# Shaping a minibinder against a bacteriocin immunity protein

Our starting design was a helical minibinder of 77 residues, which lay with its third and fourth helices against a bacteriocin immunity protein from Lactiplantibacillus. All the structures and binding outcomes here were computed, not measured.

The target: MMKQQQKLARLTTVNQLLEQLNTSVPIEKVEIRKLISQAYATINQPDSVTKRYQQIPDAINELIGQLQVMAVAKKYHFSSEQDQLIANLTTSTNKMFAHGWYGLIAMSGIGK

The starting binder: RLDRLFRRLRRTLSDDFARDFDRFARILRRFVRGTISGDAFIDNYRRVKRAARKTGSKDERAVFRFLNFLYRRYIKR

Here is the predicted structure of the unmutated complex.
Amino acid sequence: MMKQQQKLARLTTVNQLLEQLNTSVPIEKVEIRKLISQAYATINQPDSVTKRYQQIPDAINELIGQLQVMAVAKKYHFSSEQDQLIANLTTSTNKMFAHGWYGLIAMSGIGK
Amino acid sequence: RLDRLFRRLRRTLSDDFARDFDRFARILRRFVRGTISGDAFIDNYRRVKRAARKTGSKDERAVFRFLNFLYRRYIKR
Repeated sequence: MMKQQQKLARLTTVNQLLEQLNTSVPIEKVEIRKLISQAYATINQPDSVTKRYQQIPDAINELIGQLQVMAVAKKYHFSSEQDQLIANLTTSTNKMFAHGWYGLIAMSGIGK
Repeated sequence: RLDRLFRRLRRTLSDDFARDFDRFARILRRFVRGTISGDAFIDNYRRVKRAARKTGSKDERAVFRFLNFLYRRYIKR
């Protein structure tokens, strides 16, 4: 059983990564910043720590997918710092959750 | 290497989703050749993702694995 303090710490980690990613993106890149804001809102809108924690996997995976497709489509070129923050979000989510969707954890050998 | 990953993922898909995945692969080829815009490619990704969500998590996972491979191979390599 995970305690509420552990959930808060994990929320803090994810929120810090989202803030760092948002800060690294120029203000004029409205579409990218909107995607980051939407993930943050999805995670932080519920009024309890447990509900917010439960939003993390789906919100982050949706964000990562949208950012990655923009990079593949050459709509945005992420800096090395931004790529690392994206990788850190993926890794943090993988470590936090081991359900269903997260069979992608084995694929997250992104550092390889 | 992309062809091997595509064929492997293709075999894991539900029957209802397989056609959508095949169409997405054709859209990718057109994007790489420059015959469709990046915006059109993104729109098609979003459509295939929505279709996979309706047919199951295995199909969603296949779409993610394919996209992540493209991201890593063509952006990070």

Residues are the binder's unless I say they are the target's. F31, F41, I42, Y45, L67, L70, Y71 and I75 covered a largely nonpolar helical surface, from target G65 to A73. Around it, D39 paired with target K75, R46 with target E31, and K49 and R53 with target E62.

## 1. R61S/N68R/R72N/R77Q

Let's talk about R61S/N68R/R72N/R77Q. It hurt predicted binding relative to the start. N68 had hydrogen-bonded to target Q68, while R72 had rested on target I110 and bonded to the backbone of target K112. The variant had no reliable placement. Losing those bonds may have mattered, but I can't separate the four changes.

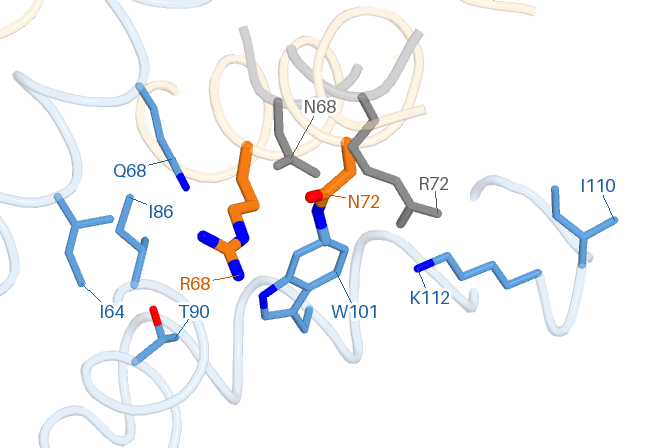
N68R and R72N near target Q68, I110 and K112, with old side chains gray, new ones orange and target residues blue. Each close-up shows one of several predicted models, with close polar atoms joined by dashes; some don't hold up in repeat predictions, and the text doesn't count them.

## 2. F41M/I42F/R65K/Y71H

It seemed from the prediction that F41M/I42F/R65K/Y71H bound far less strongly than the start. F41 and I42 had covered target V69 and A73, and Y71 had hydrogen-bonded to target D83. No convincing complex emerged, perhaps because so much central packing was reshaped at once.

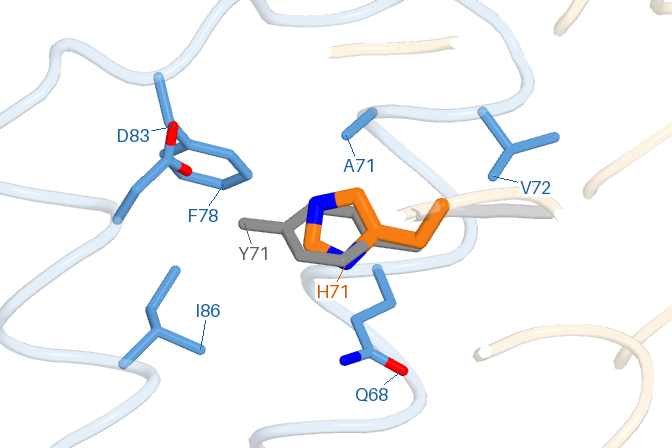
Y71H, laid onto the earlier pose, near target Q68, A71 and D83.

## 3. I75G

In the I75G variant, predicted recognition of the target was greatly improved over the start. On helix 4, the isoleucine had pressed against target A71 and V72. Glycine only grazed them, and neighbouring Y74 gained a backbone hydrogen bond to target K74. My inference is that removing a branched side chain let the helix end settle against the target's loop. This change was carried forward.

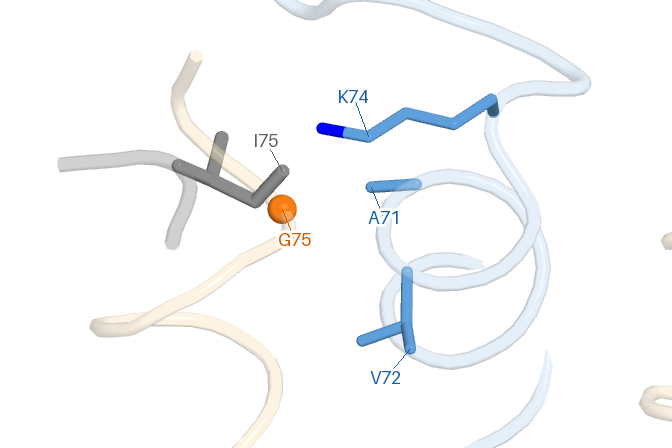
I75G beside target A71, V72 and K74.

## 4. G38Y/Y45E/F69N/Y71Q

Let's turn to G38Y/Y45E/F69N/Y71Q. It badly hurt predicted binding compared with the best design so far. G38 and F69 had been peripheral, but Y45 had covered target G65 and V69, and Y71 target Q68 and A71. The variant could not be placed with confidence, possibly because smaller polar groups were poor substitutes for those rings.

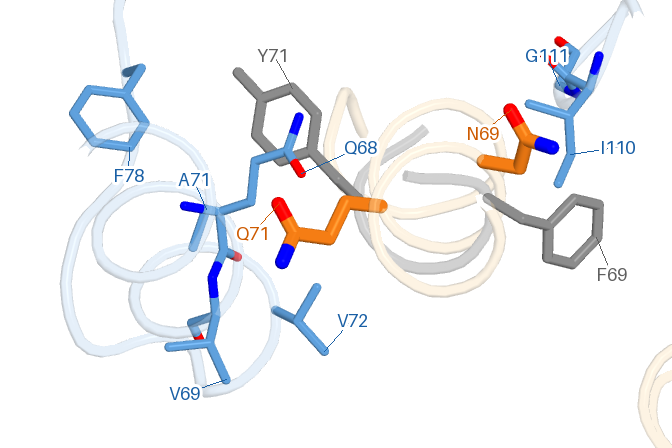
Y71Q and F69N, laid onto the earlier pose, near target Q68, A71 and G111.

## 5. L5Y/F41L/L67F/N68S

The L5Y/F41L/L67F/N68S variant seemed, as modelled, to bind less strongly than the best design so far. L67 had spanned target G65, Q68 and V69, whereas phenylalanine kept only the last. Position 41 traded target V69 for A73, and L70 came off target V72. The larger residue at 67 may have fitted poorly, though it was never tested alone.

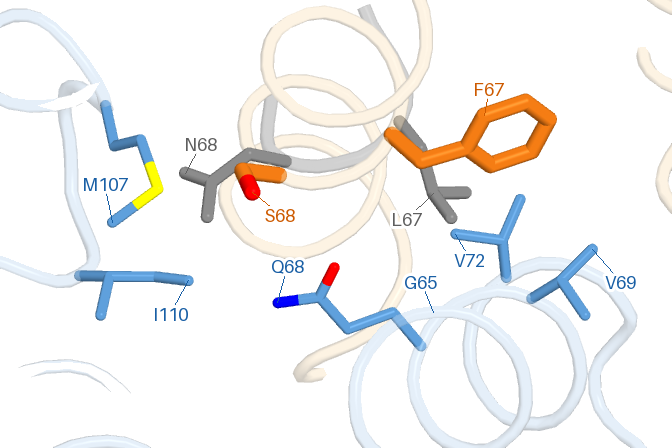
L67F and N68S near target G65, Q68 and V69.

## 6. Y71L

In the Y71L variant, computed recognition was far poorer than in the best design so far. Tyrosine had lain against target Q68 and A71 and hydrogen-bonded to target D83. With leucine, no dependable arrangement was found. Since histidine and glutamine had also appeared here in losing designs, I suspect the site needed both the ring's surface and the hydroxyl's reach.

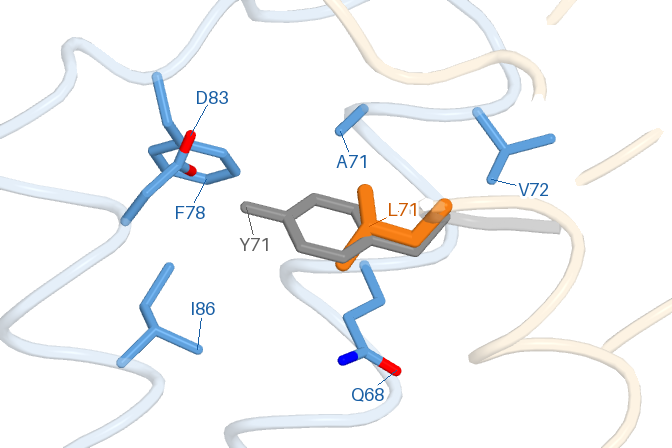
Y71L, laid onto the earlier pose, near target Q68, A71 and D83.

## 7. V32L

Let's consider V32L. It helped predicted binding, and was carried forward with I75G. Neither side chain at this helix 2 position made lasting contact with the target, and R61 lost its packing against target L104, so the contacts don't explain the gain. Leucine generally suits helices better than valine, and may have steadied the binder.

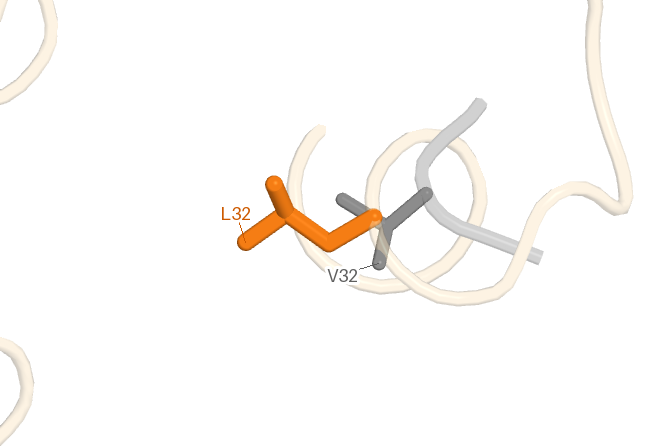
V32L, with no target residue close enough to draw.

## 8. F41G/Y45A/R53Y/K76R

It seemed that F41G/Y45A/R53Y/K76R bound much less strongly, by prediction, than the best design so far. F41 and Y45 had together covered target G65, V69 and V72. Glycine and alanine removed most of that bulk from helix 3, a plausible reason why the variant found no well-defined position.

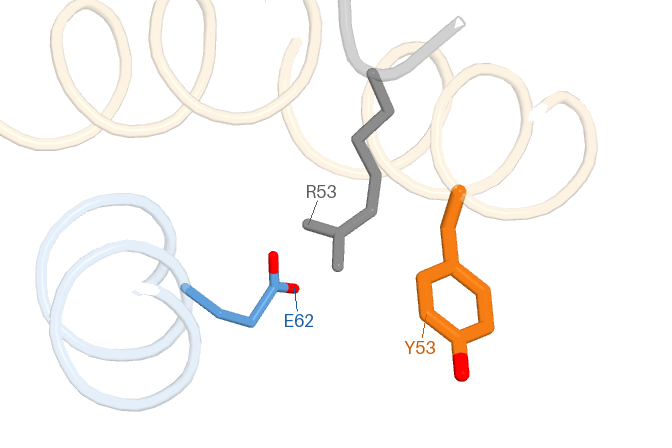
R53Y, laid onto the earlier pose, near target E62.

## 9. F31H/N68V/G75D/K76Y

In F31H/N68V/G75D/K76Y, predicted recognition was far poorer than in the best design so far. The binder sat differently. V68 lay against target Q68, V69 and V72, replacing asparagine's hydrogen bond to target Q68. H31 lacked the old contact with target A73, and neither D75 nor Y76 steadily engaged the target. The new nonpolar contacts apparently did not offset the losses.

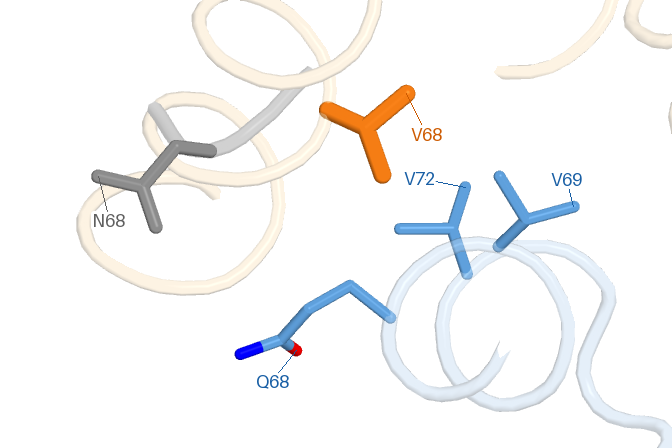
N68V near target Q68, V69 and V72, with the old binder laid onto the new pose.

## 10. L28F

Let's talk about L28F. It left predicted binding about the same, and wasn't kept. From helix 2, phenylalanine reached target V72 where leucine had made no stable contact, and F41 picked up target A73. Perhaps this patch was already covered well enough.

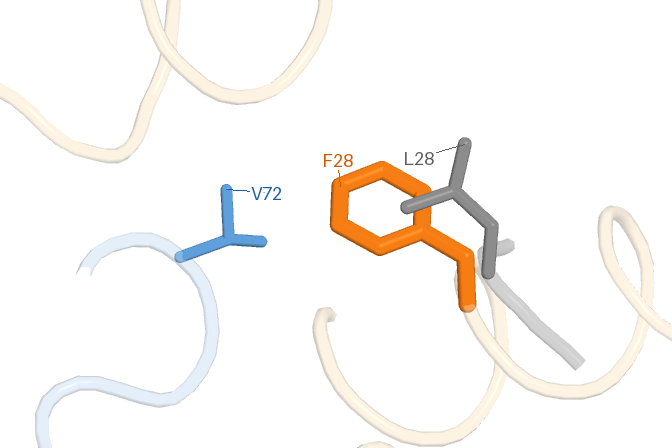
L28F beside target V72.

## 11. Y45D

The Y45D variant appeared, in the prediction, to bind far less strongly than the best design so far. Tyrosine had lain over target G65 and V69, and aspartate left the binder's placement uncertain. A glycine leaves a shallow hollow in a helix surface, which a broad ring can cover. That would also fit the losses in designs carrying glutamate or alanine here.

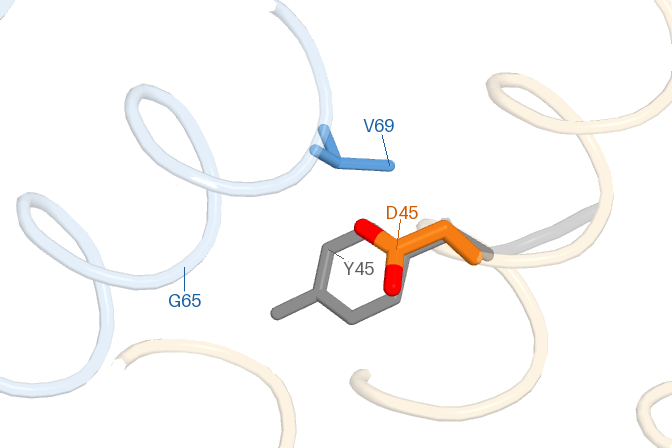
Y45D, laid onto the earlier pose, near target G65 and V69.

## 12. D39F

In the D39F variant, modelled recognition was much poorer than in the best design so far. D39, on helix 3, had formed a salt bridge with target K75. Phenylalanine offered that lysine no opposite charge, which probably explains why no trustworthy complex emerged.

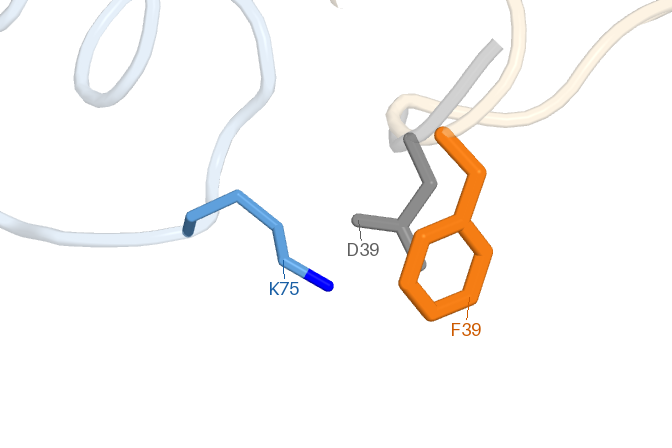
D39F, laid onto the earlier pose, near target K75.

## 13. R77Q

Let's take R77Q by itself. It made little difference to predicted binding, and wasn't kept at this point. The terminal arginine had sat near another positive charge, target K74. Glutamine only brushed target K74 and H77, and I42 regained contact with target K75. Any repulsion relieved was presumably small.

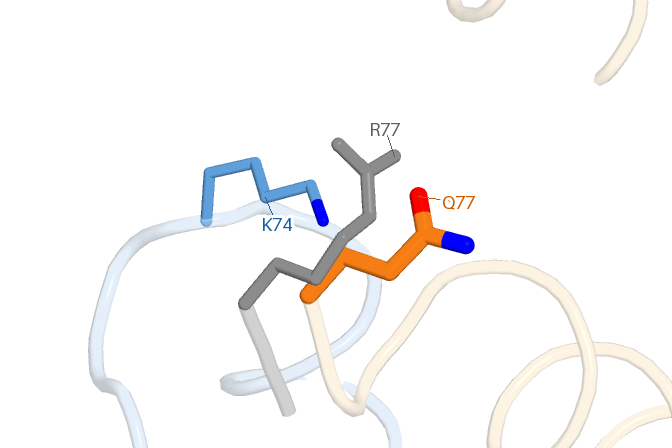
R77Q beside target K74.

## 14. F31L

It seemed that F31L bound, as computed, about as strongly as the best design so far, which stayed in place. On helix 2, phenylalanine had touched target V72 and A73, and leucine kept only the former. A smaller nonpolar side chain was apparently enough.

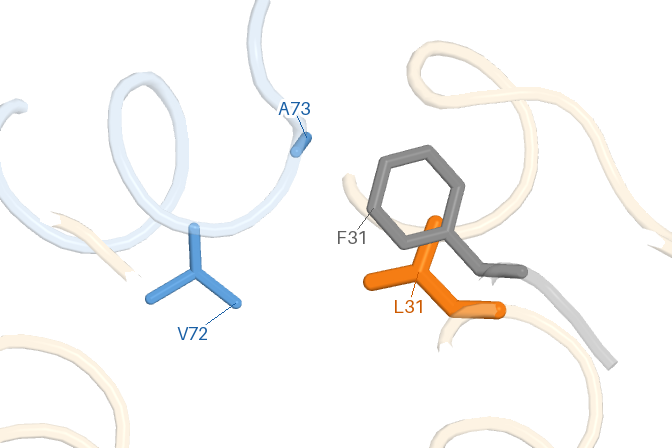
F31L beside target V72 and A73.

## 15. F31L/A51K/F64E/R77Q

In F31L/A51K/F64E/R77Q, predicted recognition was improved over the best design so far, and all four changes were carried forward. F64, on helix 4, had rested on target T90, whereas glutamate just skimmed target N61. Position 51 had no lasting target contact before or after. R46 recovered its salt bridge with target E31, and I42 its contact with target K75.

F31L and R77Q had each been neutral alone, which points to A51K, F64E or the combination. The new charged residues may have suited exposed positions, but neither was isolated.

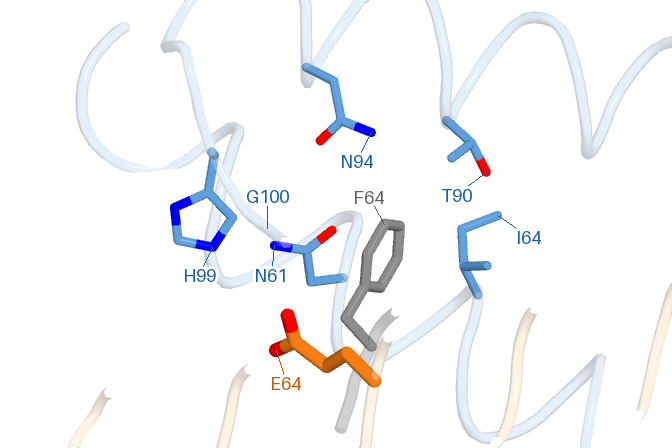
F64E near target N61, I64 and T90.

## 16. K49G/R53Q/R65Y/L70Y

Let's look at K49G/R53Q/R65Y/L70Y. It sharply reduced predicted binding. Position 53 lost its salt bridge with target E62, position 65 left target W101, and position 70 now scarcely reached target V72. Removing both positive charges near target E62 could have been costly, as could the lost packing or a glycine within helix 3.

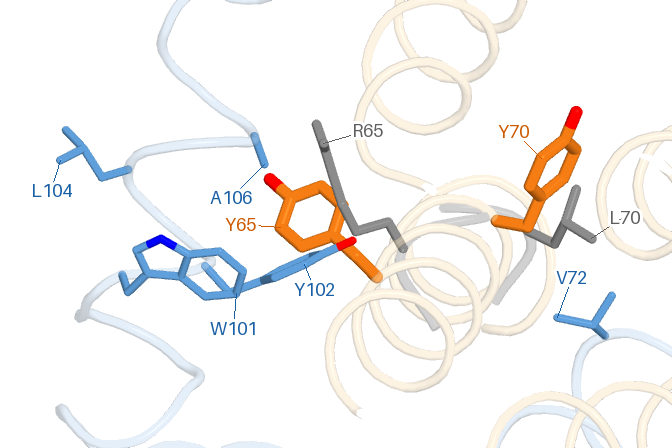
R65Y and L70Y near target V72, W101, Y102 and A106.

## 17. R1S

The R1S variant seemed, by prediction, to bind about as strongly as the best design so far, and wasn't kept. Neither residue at this end of the chain held on to the target, which fits the lack of effect.

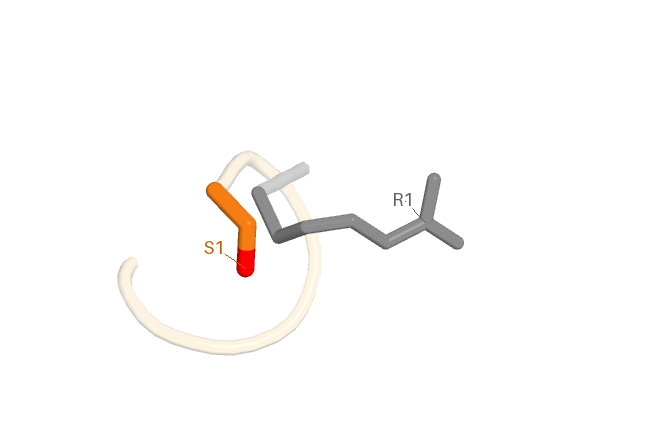
R1S, with no target residue close enough to draw.

## 18. F41L/R65Q/L67I/K76R

In F41L/R65Q/L67I/K76R, predicted recognition was roughly equal to that of the best design so far, so these changes weren't kept. L41 still covered target V69, V72 and A73, and I67 retained target Q68 and V69 but lost target G65. Q65 gave up target W101, while R76 formed a salt bridge with target D83. Gains and losses may have cancelled, or each may have been small.

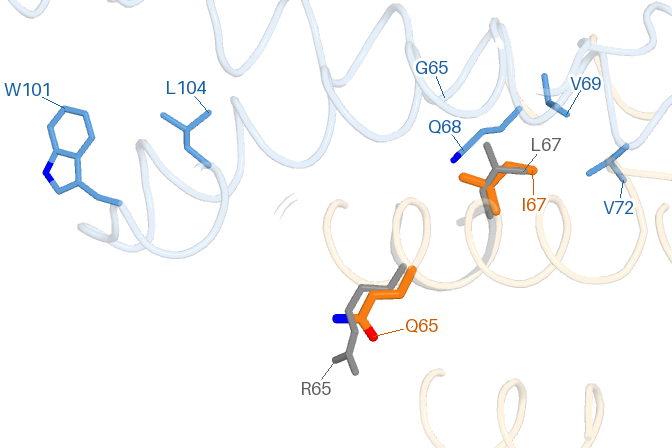
L67I and R65Q near target G65, Q68, V69 and W101.

## What this target wants

The best design overall was design 15, carrying F31L/V32L/A51K/F64E/I75G/R77Q. It was predicted to bind far better than the start, with a confidently modelled interface.

Its sequence: RLDRLFRRLRRTLSDDFARDFDRFARILRRLLRGTISGDAFIDNYRRVKRKARKTGSKDERAVERFLNFLYRRYGKQ

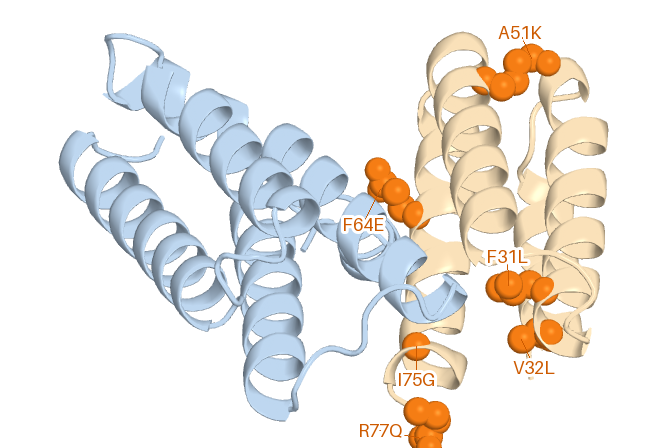
The whole final complex, with the target pale blue, the binder pale orange and side chains that differ from the start as orange spheres.

So what did the predictions favor? At the centre, they favored nonpolar cover over the target's helix from G65 to A73, supplied by L31, F41, I42, Y45, L67, L70 and Y71. Single changes made the clearest case for Y45, over target G65 and V69, and for Y71, which combined packing with a hydrogen bond to target D83. Leucine served at 31, and leucine at 41 and isoleucine at 67 were tolerated within a combination.

Around that centre, they favored complementary polar groups, most clearly an acid at 39 facing target K75. With less direct support, they favored positive residues at 46 and 53 facing target E31 and E62, and a hydrogen-bonding residue at 68 facing target Q68. They also preferred glycine to isoleucine at 75, near the target's loop, and leucine to valine at 32, off the interface.

The predictions argued against replacing either central tyrosine with something smaller, stripping the charges from the rim, or assuming that more packing must help. An added contact at 28 brought no gain, while the one large step forward came from taking a side chain away.